# Mutating a minibinder against a GntR-family regulator

The target was a GntR-family transcriptional regulator from Solirubrobacterales.

Target sequence: MPGGRGARSLTERTRQALLEQIHDGAFADDRLPPEAELAVQLGVSRTTLRAALHGLEADGLLTRRRRFGTFVNRHVLRSAMRLNRLVPFSTLIAQQGHEPGVRQSHRVAPASAAIAEVLRVAEGAPCVHVDRLLLAGGDPVITVEDVVPVAWLAVPLEQVHLGDSTFEFIAHSCRTPVDYSATDILARVARDGEPAGLLVVDGEPYTELLETHFSRDHDVVGLSRVRVDGSRVRLSFIRRDT

Starting binder sequence: GPEVTVRATTDNPTKPTFDVDVDGRLFWLYAEIEYDADGRAVEVTPLQFGPLDPDDPEPTLQDVIDALHEILARYRRR

Co-folded model of the target and the binder:
Amino acid sequence: MPGGRGARSLTERTRQALLEQIHDGAFADDRLPPEAELAVQLGVSRTTLRAALHGLEADGLLTRRRRFGTFVNRHVLRSAMRLNRLVPFSTLIAQQGHEPGVRQSHRVAPASAAIAEVLRVAEGAPCVHVDRLLLAGGDPVITVEDVVPVAWLAVPLEQVHLGDSTFEFIAHSCRTPVDYSATDILARVARDGEPAGLLVVDGEPYTELLETHFSRDHDVVGLSRVRVDGSRVRLSFIRRDT
Amino acid sequence: GPEVTVRATTDNPTKPTFDVDVDGRLFWLYAEIEYDADGRAVEVTPLQFGPLDPDDPEPTLQDVIDALHEILARYRRR
């Protein structure tokens, strides 16, 4: 019965306690202790523990390796949603029945420490920032900020071709095109003039996507920060690639 | 808009787990909540999620987004 559960079972409580320990880094080398020891630590029977572990294994968070024990699958634990279709946001807007529009500009700025770390460039390295405002029927609904080091351009800076999407910008102006993106999702509250350019009312939530773009060879080829007015557009056409 | 229900199943205020129902699609969601100095939520990040019944499909991107927005709203009150 969907939504009909009133009290959490002992197995469910055990599963949640394990999840918290896994996310807090409680297990050295991502290896769980033997079941008997773990059952004592959690104050549950071995039967209850096995049911919880089975559930986590079925979810892909744990792997049993014969002779080596049970391990946390860190890539599942830290996975951003991988979008299995590289569909420009203007296409998503059109699919929802809105007339898409785009306005863009670009600038050069030094890499912050956070940007430099992900791109593996020196802090302060010059980066191109492409700012796009996407419109649905004339209303601003999505902002996109792309970041690429100037050193990765395949053309001189003055010949950069912005295109109408991140994918076009990188394909036309950088050495290597985007093959896929890893996307982290956040909900943030609108305040203090953020999200700039959108019509989200202060105190209301908006969605932020933090995207790392990869080549076919798994090299980072760019970053994007995307902010979405969820009251005006939905992202339900994007599916997680697992 | 969708009918969204979230119910915390743990007592950790910064890293709670929720049972979530978005239009009858049931999933669990382990989240991290950031608070301002007044104790009101300002950011919610999904750490992990999956269907409550392992035979059900994974929640969609929008299902997760809808849950995050509901959590943010609930943890901004007071």
């Amino acid at each position: 019965m969907p939504g009909g559960r009133g009290a959490r079972s002992l197995t469910e409580r055990t599963r949640q306690a394990l999840l918290e320990q896994i996310h807090d880094g409680a297990f050295a080398d991502d290896r769980l202790p033997p079941e008997a020891e773990l059952a004592v630590q959690l104050g549950v029977s071995r039967t209850t523990l096995r049911a919880a572990l089975h559930g986590l294994e079925a979810d892909g968070l744990l792997t049993r390796r014969r002779r080596f024990g049970t391990f946390v699958n860190r890539h599942v634990l830290r996975s951003a949603m991988r979008l299995n279709r590289l569909v420009p946001f203007s296409t998503l807007i059109a699919q929802q029945g809105h007339e898409p529009g785009v306005r863009q500009s670009h600038r050069v700025a030094p890499a912050s420490a956070a940007i430099a770390e992900v791109l593996r460039v020196a802090e302060g390295a010059p980066c191109v920032h492409v700012d796009r405002l996407l419109l649905a029927g004339g209303d601003p609904v999505i902002t996109v900020e792309d970041v690429v080091p100037v050193a990765w351009l395949a053309v001189p800076l003055e010949q950069v071709h912005l295109g109408d999407s991140t994918f076009e910008f990188i394909a036309h102006s950088c050495r290597t095109p985007v093959d896929y993106s890893a996307t982290d999702i956040l909900a943030r509250v609108a305040r203090d003039g953020e999200p700039a350019g959108l019509l989200v009312v202060d105190g209301e939530p908006y969605t932020e996507l933090l995207e790392t773009h990869f080549s076919r060879d798994h090299d980072v080829v760019g970053l994007s920060r995307v902010r979405v007015d969820g009251s005006r557009v939905r992202l339900s056409f994007i599916r997680r690639d697992t | 808009g969708p009918e969204v229900t979230v119910r915390a199943t743990t007592d950790n205020p910064t890293k709670p787990t929720f049972d979530v129902d978005v239009d009858g699609r049931l999933f669990w969601l382990y989240a991290e909540i950031e608070y301002d100095a007044d104790g009101r939520a300002v950011e919610v990040t999904p750490l992990q999620f999956g269907p409550l019944d392992p035979d059900d499909p994974e929640p969609t991107l929008q299902d997760v987004i809808d849950a995050l927005h509901e959590i943010l709203a609930r943890y901004r009150r007071r």

All structures were generated by a model, and all binding effects were predicted from them rather than measured.

1. Grafting F49G/L72W onto the starting design greatly loosened its predicted grip on the target. F49, on the binder's fourth strand, had rested against target M81, while L72, on the binder's helix, lay against target A187, R188, V189 and P205. The candidate could not be placed reliably, so its contacts were unknown. Glycine removed an aromatic side chain and tryptophan may have overfilled the leucine's space, and either could have done the damage. The starting design remained the incumbent.

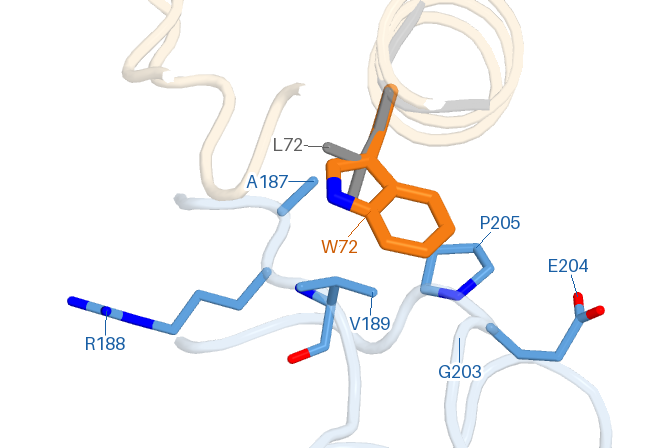
L72W overlaid on the earlier pose near target A187, R188, V189 and P205, with the old side chain gray, the new one orange and target residues blue. Throughout, dashed lines are the polar contacts of just the one model drawn; only those that persist from model to model count as bonds in the text.

2. When Q48R/Q62Y was modeled, the complex was strongly destabilized. Binder Q48, on the fourth strand, had touched target L61. The helix residue Q62 had met target R234 and L235, hydrogen bonding to the backbone of the latter. No dependable arrangement emerged for the candidate. A rigid tyrosine might not reproduce that hydrogen bond, although the new charge at position 48 could also have been responsible. Neither mutation was kept.

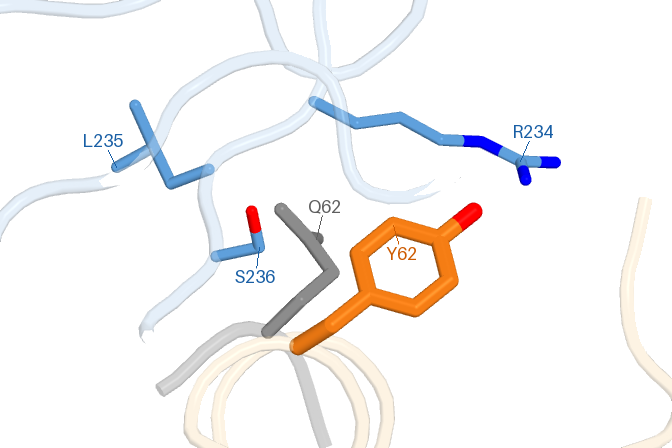
Q62Y beside target R234, L235 and S236.

3. With Q48I/I65V applied to the binder, predicted binding went up sharply. Position 48 exchanged its contact with target L61 for one with target H23. On the helix, the smaller V65 still reached target T207 but no longer L235, and nearby binder L68 gained a contact with target L186. Isoleucine generally suits a strand, and valine may have let the helix settle differently, but their contributions could not be separated. This candidate became the incumbent.

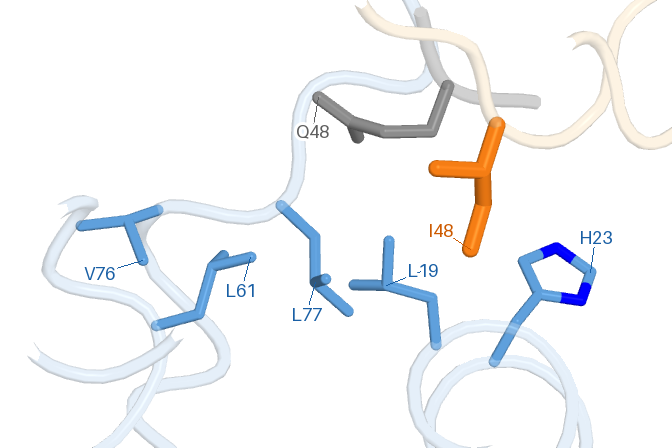
Q48I among target L19, H23, L61 and L77.

4. The L61Y/V65H candidate's predicted affinity decreased steeply. Both mutations lay on the helix, where binder L61 had nestled among target M81, I185, L235 and I238, and V65 had met target T207. The model found no trustworthy placement afterward. Larger, more polar rings probably fitted poorly on a surface that had accommodated compact aliphatic side chains. The incumbent stayed.

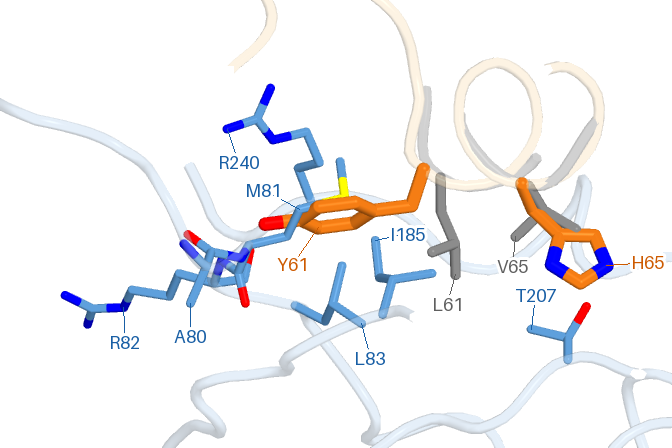
L61Y/V65H overlaid on the earlier pose near target M81, L83, I185 and T207.

5. Introducing V42E/V44L into the incumbent greatly weakened its computed hold on the target. These fourth-strand valines had paired backbone to backbone with a target strand, V42 with V189 and V44 with A187, and V42 also touched target R191. The candidate's binding mode was uncertain. Although those hydrogen bonds involved no side chains, valine favors an extended backbone, so replacing it may have undermined the pairing. Both mutations were dropped.

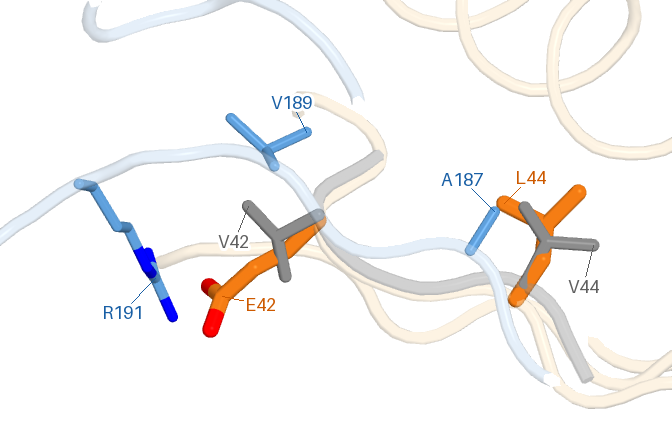
V42E/V44L overlaid on the earlier pose beside target A187, V189 and R191.

6. When W28F/D66R was modeled, the complex became much less stable. W28, on the binder's third strand, had leaned on target L19, and the helix residue D66 had formed a salt bridge with target R234. No reliable structure showed the new contacts. Reversing the charge would be expected to turn that attraction into repulsion, while phenylalanine offered less surface than tryptophan. The incumbent was retained.

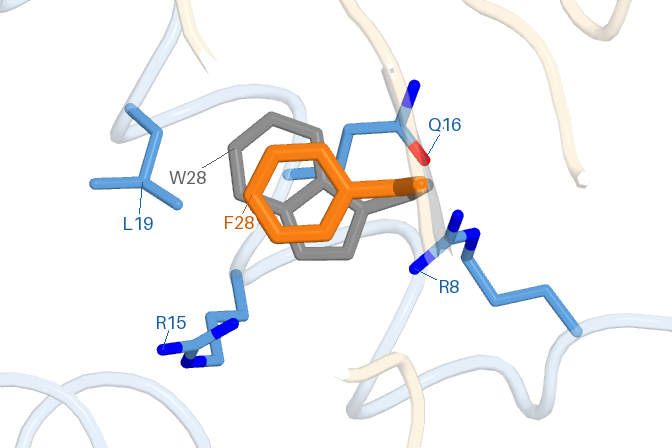
W28F overlaid on the earlier pose near target R15, Q16 and L19.

7. Once L47M/R76E was applied, predicted binding went down substantially. On the fourth strand, methionine met target H23 as leucine had, and binder Y30 gained a contact with target D24. Near the end of the helix, however, R76 had lain against target V189, whereas glutamate found no lasting partner. Losing the reach of arginine's long side chain was a plausible cause, though methionine could not be cleared. The candidate was set aside.

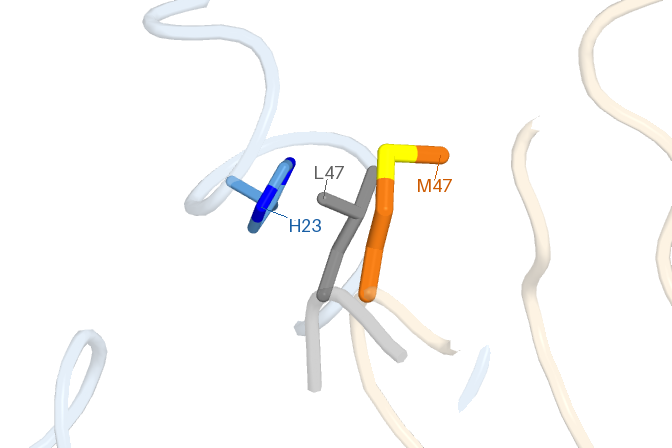
L47M next to target H23.

8. The I48Q/R74Q candidate's computed affinity fell far below the incumbent's. Returning position 48 to glutamine moved its contact from target H23 to L19, and binder T45 gained a contact with target L186. Helix position 74 made no persistent contact as either residue. The shift at 48 suggested a differently seated strand, but an indirect effect of removing the arginine was also possible. The incumbent kept I48 and R74.

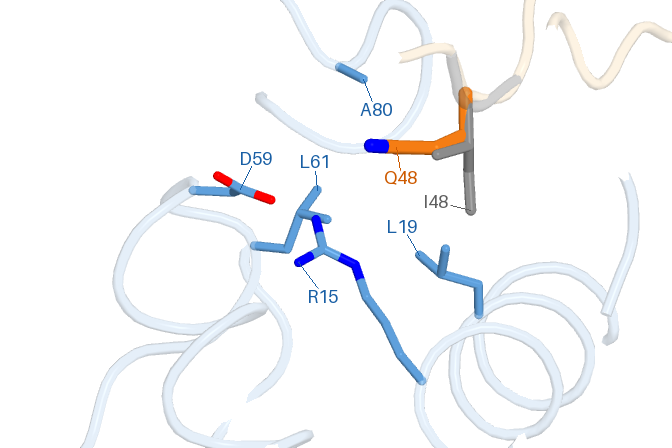
I48Q near target R15, L19 and L61, with the old binder overlaid on the new pose.

9. Grafting D19S/T45R onto the incumbent improved its predicted grip. Position 19, on the second strand, had no stable target partner before or after. On the fourth strand, T45 had only grazed target I185 and L186, while arginine lay against L186, perhaps using its long aliphatic stem.

Elsewhere, binder Y30 left target E20 and H23 and hydrogen bonded to Q16, and binder F49 formed a backbone hydrogen bond with target R78. Less favorably, binder P46 eased away from target I185, and binder D11 approached the like-charged target E12. With so much rearranged, neither mutation could take sole credit. Both were carried forward.

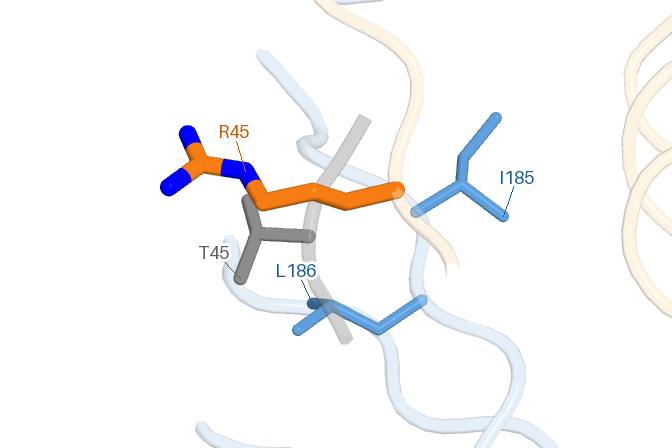
T45R alongside target I185 and L186.

10. When L52K/E58D was modeled, the stability of the complex was essentially unaffected. Both positions sat in a binder loop. L52 had merely brushed target A58 and D59, and lysine made no lasting contact. The shorter D58 gave up packing against target R240 but preserved the salt bridges to R78 and R240, while binder P46 regained its fit against target I185. Charge seemed to matter more than length at position 58. The incumbent was not replaced.

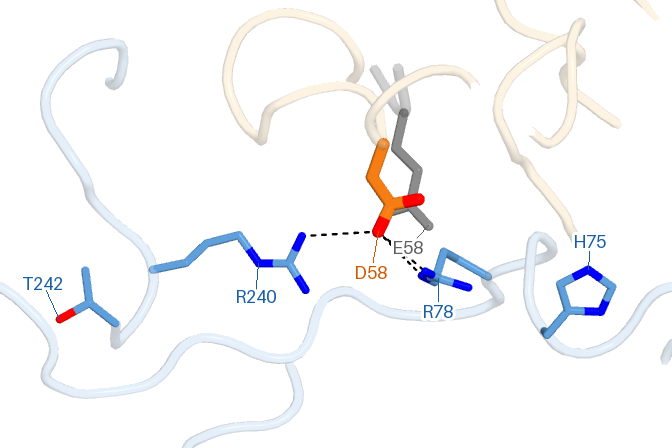
E58D with target H75, R78 and R240.

11. With K15A/R45Y applied, predicted binding dropped sharply. The binder's loop residue K15 had made a backbone hydrogen bond with target Q16, and R45 had lain along target L186. The candidate had no convincing docked arrangement. Alanine could in principle keep a backbone bond, which cast some suspicion on the rigid tyrosine, but the pair did not isolate it. Neither mutation was adopted.

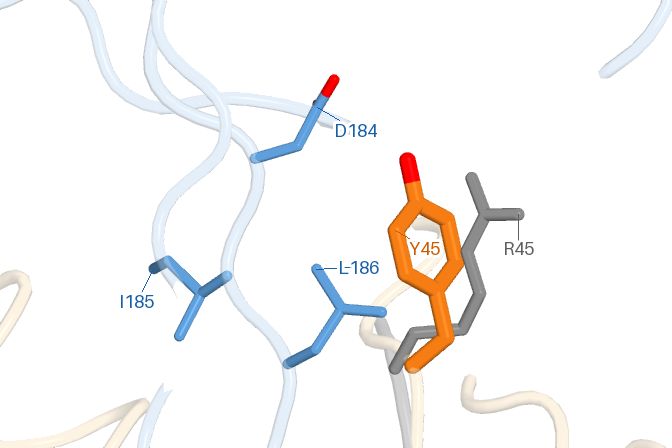
R45Y overlaid on the earlier pose near target D184, I185 and L186.

12. The R45Y/L72Y candidate's predicted affinity decreased greatly. In the incumbent, R45 met target L186 and L72 fitted against target A187, R188 and V189. Where the tyrosines would sit could not be established. Tyrosine at 45 and an aromatic ring at 72 had each now featured in two large losses, suggesting that both sites disfavored rings, although a second mutation was always present. The incumbent stood.

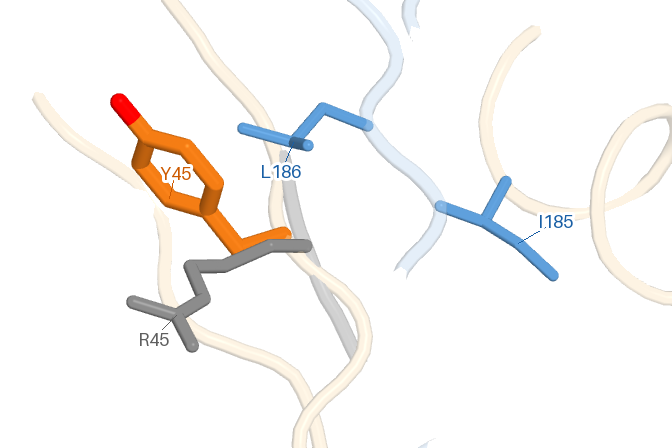
R45Y overlaid on the earlier pose beside target I185 and L186.

13. Adding K15N/Y30L to the incumbent left its predicted grip about the same. On the third strand, L30 kept tyrosine's contact with target L19 but lost the hydrogen bond and packing with Q16. In the loop, N15 made both kinds of contact with Q16, and the backbone bond from this position moved to target R15. Elsewhere, binder P46 and L61 gained target I185 and L83, respectively, while binder I48 and F49 lost packing with target H23 and R78. Gains and losses apparently balanced, and the incumbent was kept.

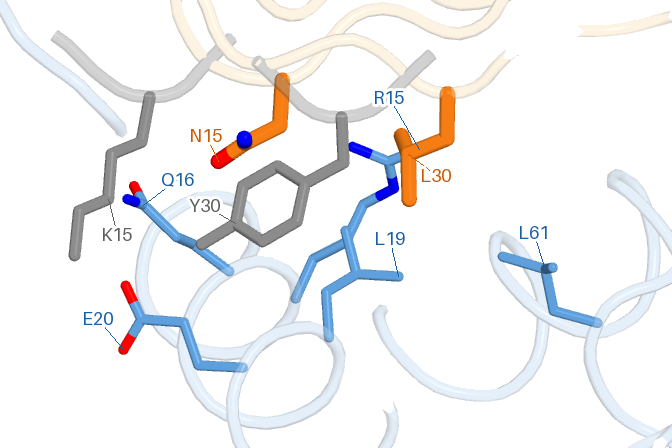
K15N/Y30L around target R15, Q16 and L19.

14. When T9Y/V44F was modeled, the complex was heavily destabilized. The binder's loop residue T9 had skimmed target E12 and R15, and tyrosine settled against R15. F44 retained the backbone pairing with target A187. Binder Y30 lost its hydrogen bond to target Q16, but the unfavorable approach of binder D11 to target E12 also disappeared. These contacts did not explain so large a loss. The candidate was discarded.

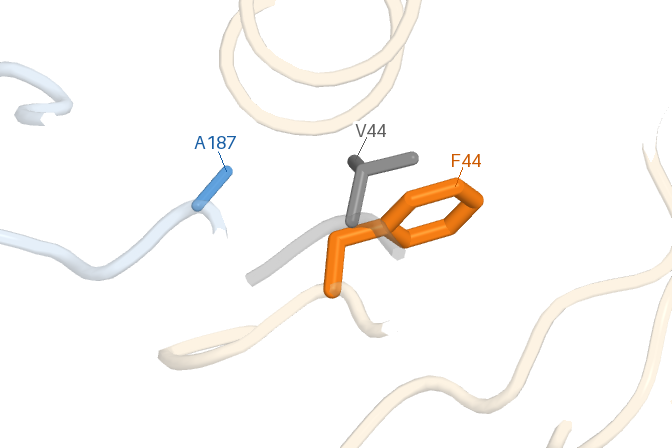
V44F next to target A187.

15. After P46A/I48Q was applied, predicted binding went up. On the fourth strand, P46 had only lightly touched target S79 and I185, whereas alanine formed a backbone hydrogen bond with I185. Proline lacks an amide hydrogen, so its replacement probably allowed the strand pairing to extend.

Q48 lost target L77 but kept H23, unlike the glutamine in candidate 8, so its effect may have depended on its neighbors. Binder Y30 regained target H23, binder L61 reached target L83, and binder F49 traded its contacts with target R78 for packing against I185. Binder D11 also moved clear of target E12. The new backbone bond was the likeliest explanation, though P46A was never tested alone. This candidate became the incumbent.

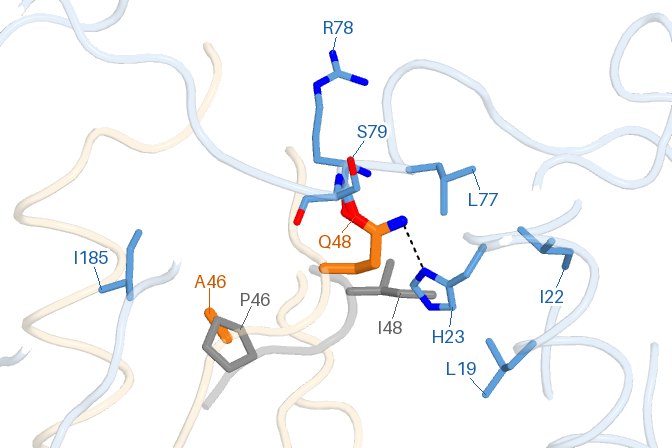
P46A/I48Q with target H23, L77, S79 and I185.

16. The T10W/V44W candidate's computed affinity decreased severely. The binder's loop residue T10 had made no sustained contact, while V44 had paired with target A187. The candidate could not be positioned with any certainty. Leucine, phenylalanine and tryptophan at 44 had all accompanied large losses, consistent with a preference for a small, beta-branched residue, though each came with another mutation. The incumbent remained.

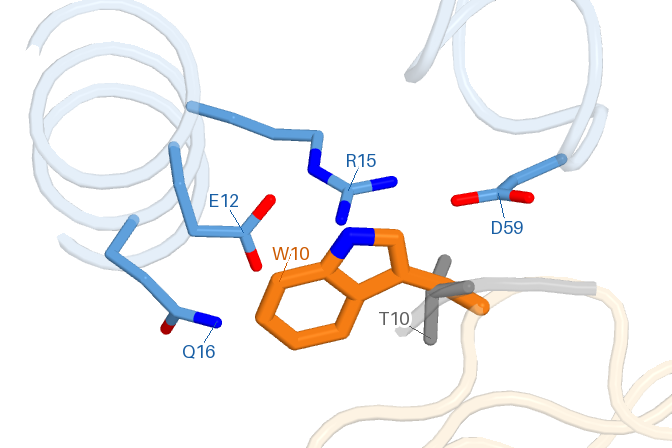
T10W overlaid on the earlier pose near target E12, R15 and Q16.

The best design overall was candidate 15. It differed from the start by D19S/T45R/P46A/I65V, with position 48 back at glutamine. It was predicted to bind far better than the starting design, and its interface was modeled with confidence.

Final binder sequence: GPEVTVRATTDNPTKPTFSVDVDGRLFWLYAEIEYDADGRAVEVRALQFGPLDPDDPEPTLQDVVDALHEILARYRRR

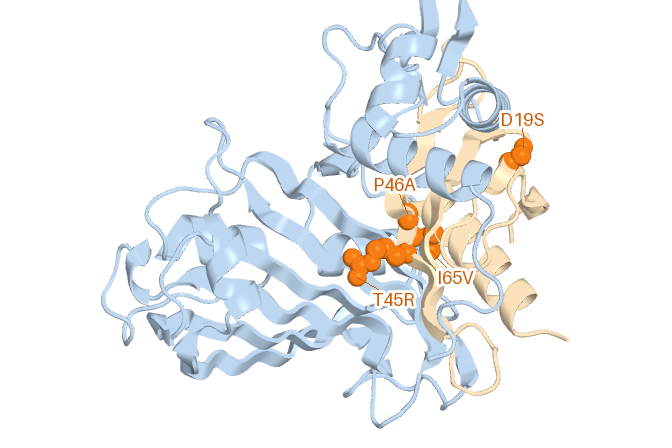
The final complex, with the target pale blue, the binder pale orange and the side chains that differ from the start as orange spheres.

The predictions favored a binder that paired its fourth strand with the target's backbone, joining V42, V44 and A46 to target V189, A187 and I185. That strand appeared to want valines at 42 and 44 and an available backbone amide at 46. Its side chains added a salt bridge from E43 to target R188, the long reach of R45 across target L186, and the ring of F49 against target M81 and I185. Isoleucine and glutamine at 48 each appeared in an improved candidate, both times touching target H23.

On the binder's helix, the predictions favored aliphatic residues at 61, 65, 68 and 72, covering the target surface around M81, I185, T207 and V189. Around them, Q62 hydrogen bonded to the backbone of target L235, H69 hydrogen bonded to target T207, and R76 rested on target V189. Acidic side chains at binder positions 58 and 66 complemented target R240 and R234.

Because mutations came in pairs, the warnings were inferences. The predictions argued against larger residues at 44, rings at 45, 61, 62, 65 or 72, glutamate at 42, glycine at 49, and charge reversal at 66 or 76.